The target is a NUMOD4 domain-containing protein from Streptomyces.

Target sequence: MTEQWRSVEGFPGYQVSDEGRVVGRRGRVLNPGVCPRGYTRVILMRDAKRYNRSIHRLVLRAFADAPQESGVVGAHLNGNPRDNRLANLKWVSQSENLSHRKEHGTELLGERNGRAKLTEDDVRTIRKLAAIGRTCASLADEYDVMRGTVNKVITRESWRHVA

Starting nanobody, numbered sequentially along the chain: QVQLQESGGGLVQAGGSLRLSCAASGTRSSIIWDGWYRQAPGKQREWVAGIFADGVTSYADFVKGRFTISRDNAKNTVFLQMNSLKPEDTAVYYCNRLTVANLNKPTPWGKGTQVTVSS

The predicted pose of the binder on its target:
């Protein structure tokens, strides 16, 4: 099977493969960052702005149709959050995600908790940008997390140990 | 290993045109991306243009519509059509190729092809 490549939706200078690799317009393979729970992410640039994107979501959005219903998450079928091959990824409902966890003794490592996508540096940066006027909505889009996740970071409901 | 040979450079007056060629040989790994870079004396090598395997192109801001990258798959050759050339385009031009086999390993740079644009 030959590795397939498709454009990243909304970022025409980037492509993602069905094996979870990302290449930018300058021919450079991006080196992913790793969040505390093992999810991998890359920084994409558009209009001189940084956008943080989870690799498994990039793969699913490029190779699988977006689900029609809300409340679905991207999941790693073998439980390894660094294994971003398309064959190991699926859009799943929250109900299916919970059932998989009971059956296998581990949860599908989906994006059910936006805190797991952020690093301490991300949290510090989000708080600085909010202080100078950036909205929760724009920050959520930049970091590819739910708006509520950003709000909890800003209000210190989450990440209270990070200054 | 992929081997790349640049050609088509030369001396041209400002406003003129050149077409650079990049002949690829060696490994038959699947192509992901081809691109052109340039390096003027005393400066760092800079990206000029790129083309993905599916034909999507992108260009550095300084190109401003003057250059066009293309690929002829039958000849395994990548081209850079350079129009409306300016003296600041004077540089050695290099091509590079990204394949599945060399994803994490930079392709060695070739000798390049000299482009000189006179006033």
């Amino acid at each position: 099977m030959t590795e397939q490549w498709r454009s990243v939706e909304g970022f025409p200078g980037y492509q993602v493969s069905d094996e979870g690799r990302v290449v930018g317009r300058r021919g450079r393979v991006l080196n992913p960052g790793v969040c505390p729970r093992g999810y991998t992410r890359v920084i994409l640039m558009r209009d001189a702005k940084r956008y943080n994107r989870s690799i498994h979501r990039l793969v699913l959005r490029a190779f699988a149709d977006a689900p029609q219903e809300s409340g679905v998450v991207g999941a790693h079928l073998n439980g390894n959050p660094r294994d971003n091959r398309l064959a190991n990824l699926k859009w799943v409902s929250q109900s299916e995600n919970l059932s998989h966890r009971k059956e296998h003794g581990t949860e599908l490592l989906g994006e059910r908790n936006g805190r797991a996508k952020l690093t301490e540096d991300d949290v510090r940066t989000i708080r600085k940008l909010a202080a100078i006027g950036r909205t929760c909505a724009s920050l959520a889009d930049e970091y590819d997390v739910m708006r509520g996740t950003v709000n909890k970071v800003i209000t210190r409901e989450s990440w209270r140990h990070v200054a | 290993q992929v081997q790349l040979q640049e050609s088509g450079g030369g001396l041209v007056q400002a406003g003129g045109s050149l077409r650079l060629s990049c002949a690829a040989s060696g490994t038959r790994s699947s192509i992901i991306w081809d691109g052109w870079y340039r390096q003027a004396p005393g400066k760092q090598r800079e990206w000029v243009a790129g083309i993905f395997a599916d034909g999507v192109t992108s260009y550095a801001d300084f190109v401003k519509g003057r250059f066009t990258i293309s690929r002829d798959n039958a000849k395994n050759t990548v081209f850079l059509q350079m129009n409306s050339l300016k003296p600041e385009d004077t540089a050695v031009y290099y091509c590079n190729r990204l394949t599945v086999a060399n994803l994490n390993k930079p392709t060695p740079w070739g000798k390049g092809t000299q482009v000189t644009v006179s006033s």

All structures and outcomes here come from structure prediction, and none rests on a binding measurement.

In the first step, p.Ile32Val/p.Leu103Glu is likely a setback. In the starting binder, Ile32 of CDR1 rests against the target's Trp5, while Leu103 of CDR3 lies against Trp5 and Arg21. The variant cannot be placed on the target with confidence. Shortening one hydrophobic side chain and putting a charge on the other may weaken the packing around Trp5, but their effects cannot be separated. The starting design is kept.

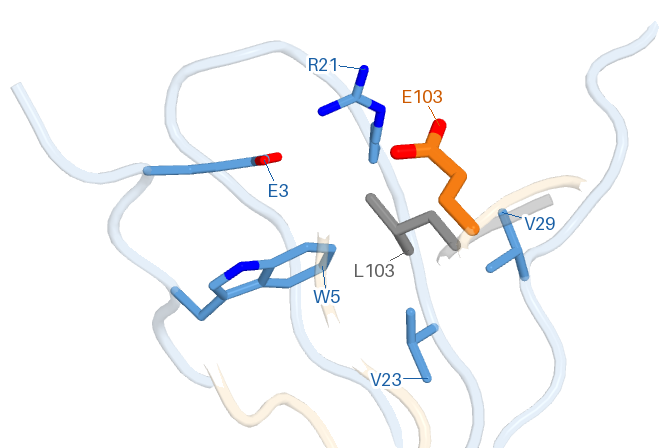
The p.Leu103Glu change, overlaid on the earlier pose near target Trp5 and Arg21, with the old side chain gray, the new one orange and target residues blue. Dashes in these pictures mark polar contacts in a single prediction; the text goes by what most predictions agree on, which may be fewer bonds.

With p.Phe52Pro, the binder is predicted to hold the target more loosely. Phe52 in CDR2 spreads its ring across the target's Gly13, Gln15, Val23 and Arg25, whereas the proline variant has no reliable pose. Proline offers much less surface and constrains the backbone, and either could account for the loss. Phe52 stays.

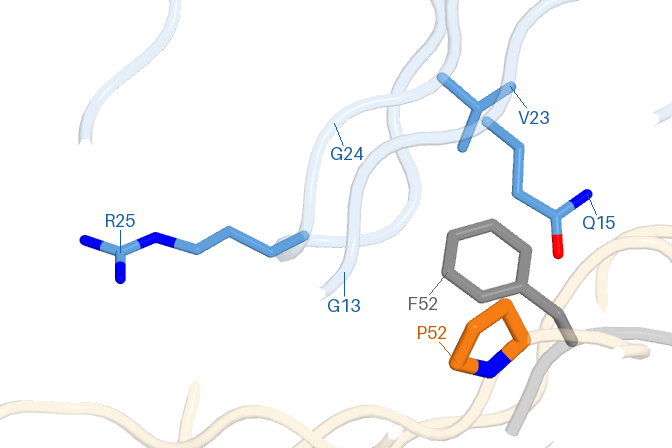
The p.Phe52Pro change beside target Gly13, Gln15, Val23 and Arg25.

If the binder carries p.Asn104Asp, it is expected to bind less strongly. Asn104 in CDR3 has no consistent contact with the target, yet the similarly sized, negatively charged aspartate leaves the placement of the binder uncertain. The contacts do not explain this result, and the change is dropped.

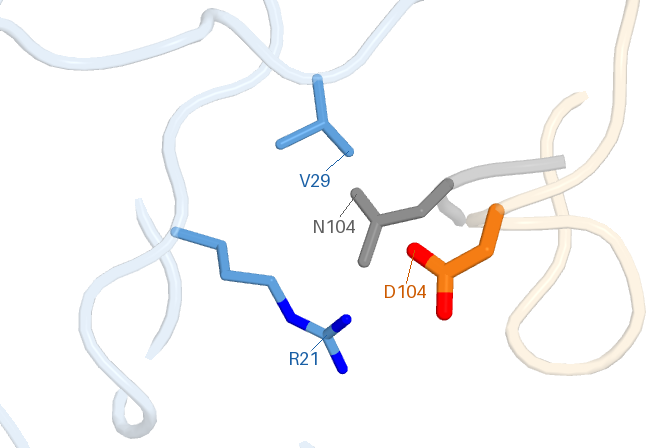
The p.Asn104Asp change near target Arg21 and Val29.

Next, p.Thr107Arg is likely a large improvement. Thr107 in CDR3 makes no lasting contact, but arginine forms a hydrogen bond to the backbone of the target's Gly27. Its long side chain ends in hydrogen-bond donors, which plausibly lets it reach a loop that threonine cannot. The gain comes even though the binder's Leu103 loses contact with target Trp5. This variant becomes the best design so far.

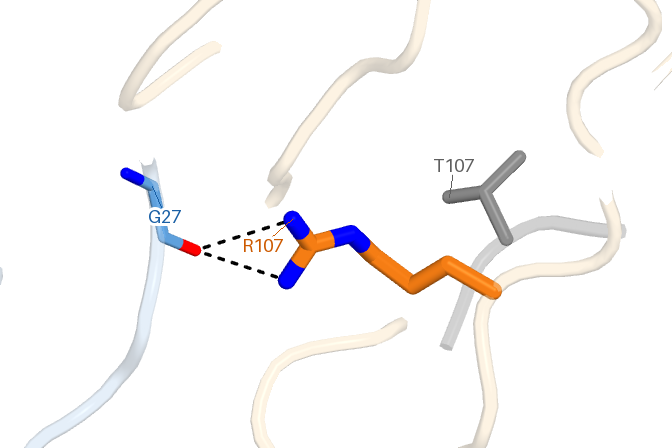
The p.Thr107Arg change beside target Gly27.

Adding p.Ser58Asn/p.Leu103Tyr gives a binder predicted to grip the target more tightly. In CDR2, Asn58 lies against the target's Arg25, much as serine does. In CDR3, Tyr103 keeps leucine's contact with target Arg21 and extends to Val29, while the binder's Phe52 regains a contact with Arg25 seen in the starting design. The broader aromatic surface at 103 is a plausible contributor, though neither change is tested alone. Both are carried forward.

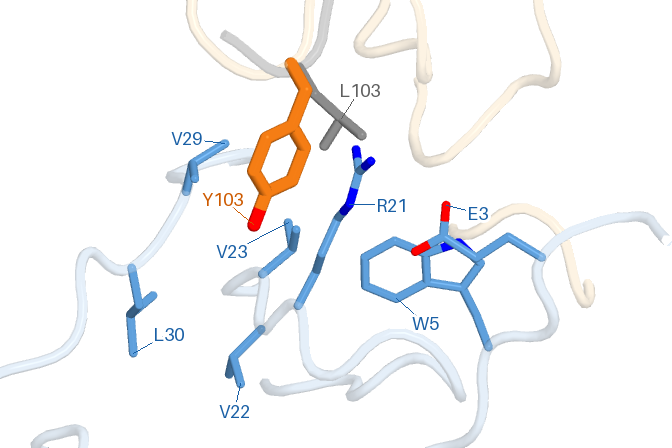
The p.Leu103Tyr change among target residues including Arg21, Val22 and Val29.

If p.Val100Arg is added, the binder is expected to bind more strongly. Val100 in CDR3 only grazes the target's Glu3 and Arg21, whereas arginine forms salt bridges with Glu3 and Glu19. It also brings its positive charge close to target Arg21, but attraction to the glutamates appears to outweigh that repulsion. Arg100 joins the best design so far.

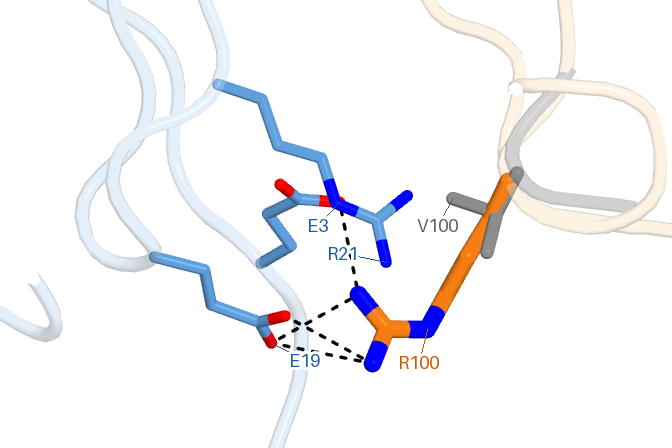
The p.Val100Arg change with target Glu3, Glu19 and Arg21.

The change p.Ala53Gly is likely a wash. Although it sits in CDR2 between residues that touch the target, position 53 makes no consistent contact as either alanine or glycine. Removing the methyl group seems to cost nothing at the interface, and the added backbone freedom brings no evident benefit. Ala53 is retained.

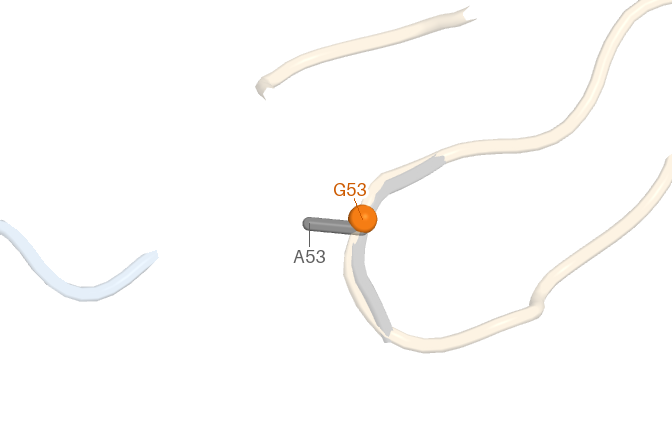
The p.Ala53Gly change, with no target residue close enough to be drawn.

With p.Pro106Glu, predicted binding is about the same as for the best design so far. Neither proline nor glutamate at this CDR3 position engages the target steadily. That probably explains why even a new charge next to the binder's Arg107 makes little difference. The binder keeps Pro106.

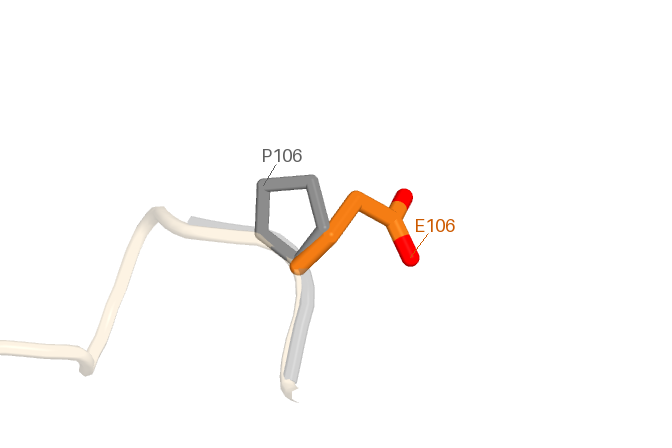
The p.Pro106Glu change, with no target residue near enough to appear.

If the binder is given p.Arg107Glu, it is expected to bind far less strongly. Arg107 hydrogen-bonds to the backbone of target Gly27, and with glutamate the model finds no dependable arrangement of the complex. Glutamate is shorter, oppositely charged and normally unable to donate a hydrogen bond from its side chain, so it is presumably a poor substitute. Arg107 stays.

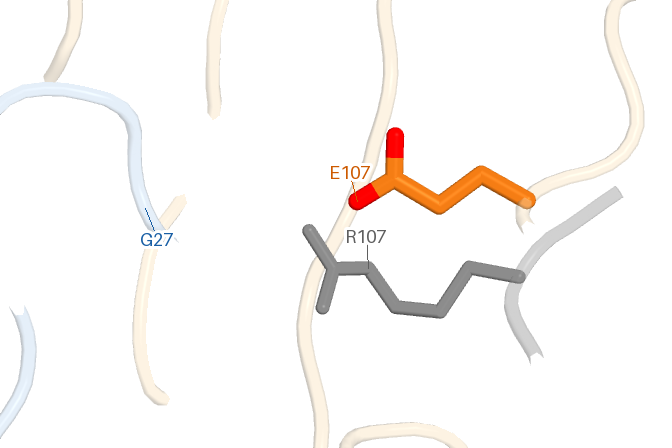
The p.Arg107Glu change near target Gly27.

The pair p.Trp33Thr/p.Phe52Leu is likely a major setback. Trp33 in CDR1 lies along the target's Arg25, Arg26 and Gly27 and hydrogen-bonds to the Arg25 backbone, while the binder's Phe52 covers the neighboring patch around target Val23. With both rings replaced by smaller side chains, no trustworthy pose emerges. The loss of broad aromatic surfaces is a reasonable explanation, though the share owed to each is unknown. Both changes are discarded.

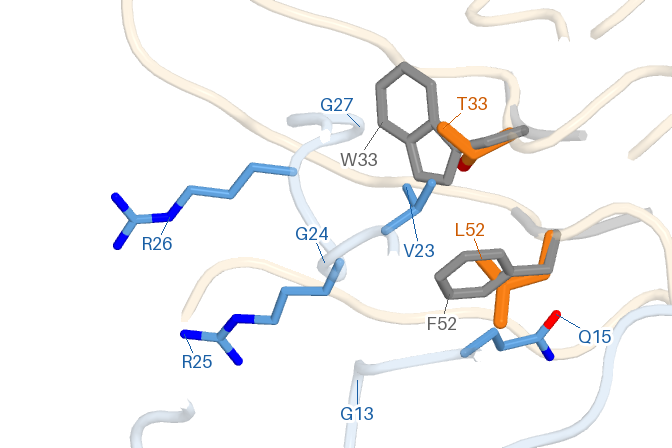
The p.Trp33Thr/p.Phe52Leu changes, overlaid on the earlier pose near target Gly13, Gln15 and Val23 through Gly27.

With p.Leu98Arg, the binder is predicted to hold the target much more loosely. Leu98 in CDR3 nestles against the target's Val23 and Val29, whereas arginine leaves both and touches Gly27 instead. The valines form a nonpolar patch that probably suits leucine far better than a charged group, particularly with target arginines close by. Leu98 is kept.

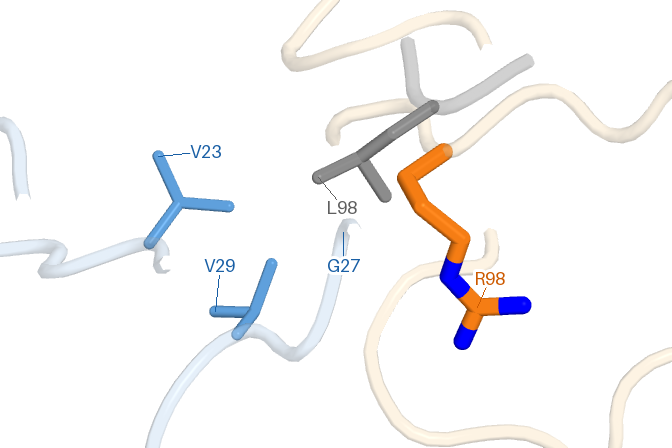
The p.Leu98Arg change with target Val23, Gly27 and Val29.

If the change is p.Arg107Ala, the binder is expected to bind far less strongly. Alanine's side chain cannot supply the hydrogen bond to target Gly27, and the binder's placement becomes uncertain. Since alanine adds no negative charge, the earlier glutamate result probably reflects more than charge reversal. Threonine, glutamate and alanine all fall well short in their comparisons with arginine, suggesting that its reach and donor groups matter. Arg107 remains.

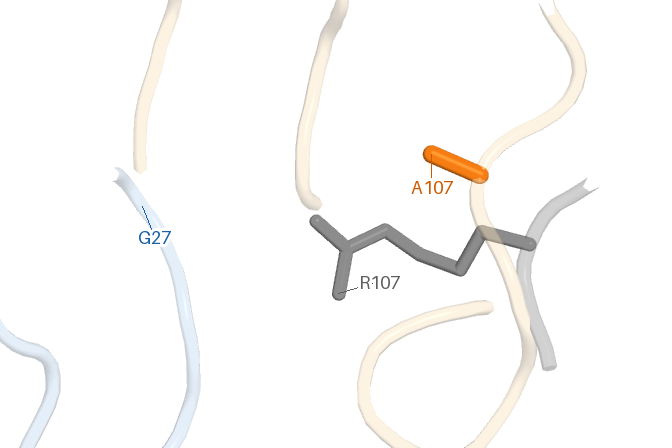
The p.Arg107Ala change near target Gly27.

The change p.Asn58Trp is likely to make little difference. Tryptophan keeps asparagine's contact with target Arg25 and adds Pro12 and Gly13, while the binder's Phe52 picks up target Gly24. Why the extra contacts bring no clear gain is not apparent, but the result shows that a larger footprint need not improve a design. Asn58 stays.

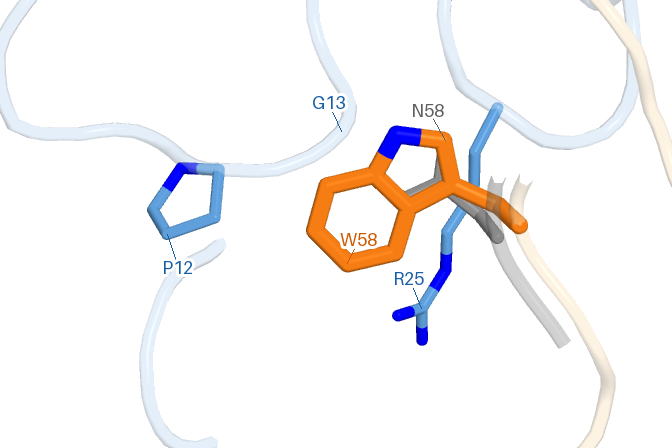
The p.Asn58Trp change beside target Pro12, Gly13 and Arg25.

With p.Val56Thr, the binder is predicted to bind much like the best design so far. Valine and threonine at this CDR2 position both just brush the target's Ser7 and Gln15. They have similar shapes, and the contact is probably too light for a hydroxyl in place of a methyl to matter. Val56 is retained.

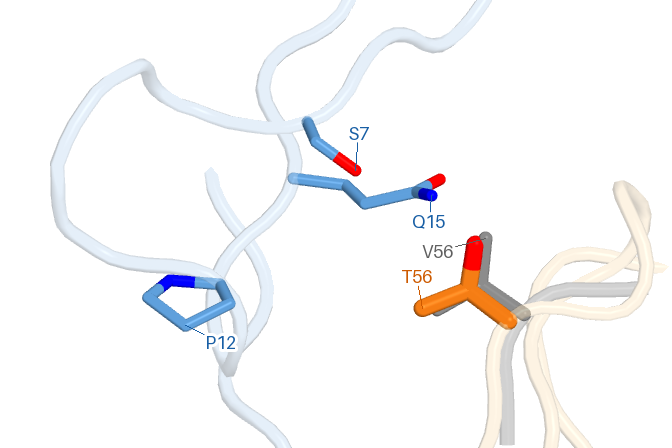
The p.Val56Thr change near target Ser7, Pro12 and Gln15.

If the binder carries p.Asp54Gln, it is expected to bind about as strongly. Aspartate and glutamine at this CDR2 position each hydrogen-bond to the target's Gln15. Both can accept a hydrogen bond from an amide, which suggests that the negative charge is dispensable here. The binder keeps Asp54.

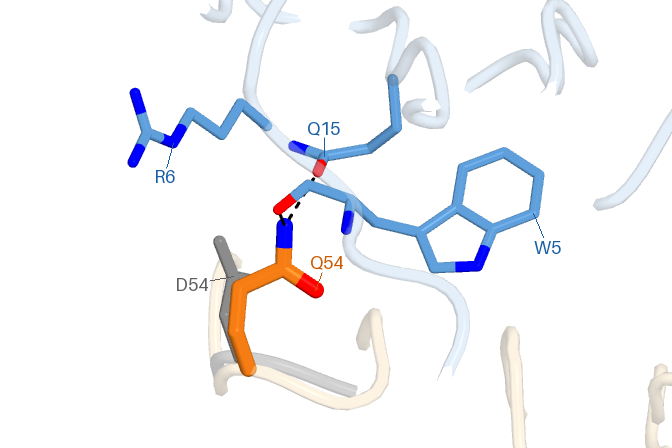
The p.Asp54Gln change near target Trp5, Arg6 and Gln15.

The change p.Arg100Tyr is likely a large setback. Tyrosine lies against the target's Glu3 and Trp5 and hydrogen-bonds to Trp5, but it gives up arginine's salt bridges to Glu3 and Glu19. Neither the new contacts nor relief from the nearby charge of target Arg21 appears to compensate. Together with the valine comparison, this suggests that the site favors a positive charge over neutral packing. Arg100 stays.

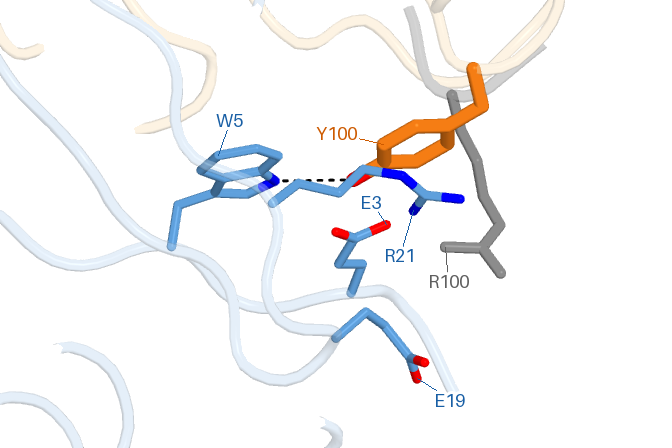
The p.Arg100Tyr change with target Glu3, Trp5, Glu19 and Arg21.

The best design overall carries p.Ser58Asn/p.Val100Arg/p.Leu103Tyr/p.Thr107Arg. It is predicted to bind far better than the starting nanobody, and its interface is modelled with confidence.

Final sequence: QVQLQESGGGLVQAGGSLRLSCAASGTRSSIIWDGWYRQAPGKQREWVAGIFADGVTNYADFVKGRFTISRDNAKNTVFLQMNSLKPEDTAVYYCNRLTRANYNKPRPWGKGTQVTVSS

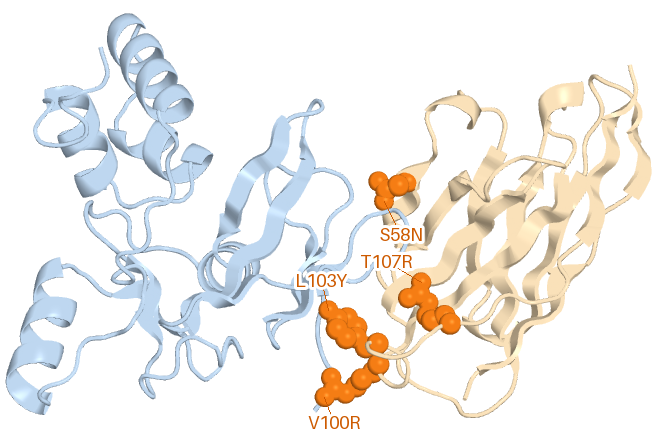
The whole final complex, with the target pale blue, the binder pale orange and the side chains that differ from the start shown as orange spheres.

The predictions favor a binder that holds the target's Arg25 to Gly27 loop through aromatic packing and hydrogen bonds to its backbone. The binder's Trp33 and framework Trp47 cover this loop and bond to Arg25, framework Tyr37 bonds to Arg26, and Arg107 bonds to Gly27. The framework pair is never varied, so its role is inferred from the structure alone.

Beside the loop, the predictions favor nonpolar and aromatic side chains: the binder's Phe52 over target Gly13, Gln15, Val23 and Arg25, Leu98 on Val23 and Val29, and Ile32 on Trp5. The binder's Tyr103 covers target Arg21 and Val29 and, in the final model, also hydrogen-bonds to the Val22 backbone. The target's Glu3 and Glu19 favor a long, positively charged side chain at binder position 100, and its Gln15 is served equally well by aspartate or glutamine at 54. Binder positions 53, 56, 58 and 106 tolerate the alternatives tried on the best design so far, without clear gain.

The predictions argue against replacing Arg100 or Arg107, or putting arginine at 98, proline at 52 or aspartate at 104. They also disfavor shrinking Trp33 and Phe52 together, and pairing valine at 32 with glutamate at 103.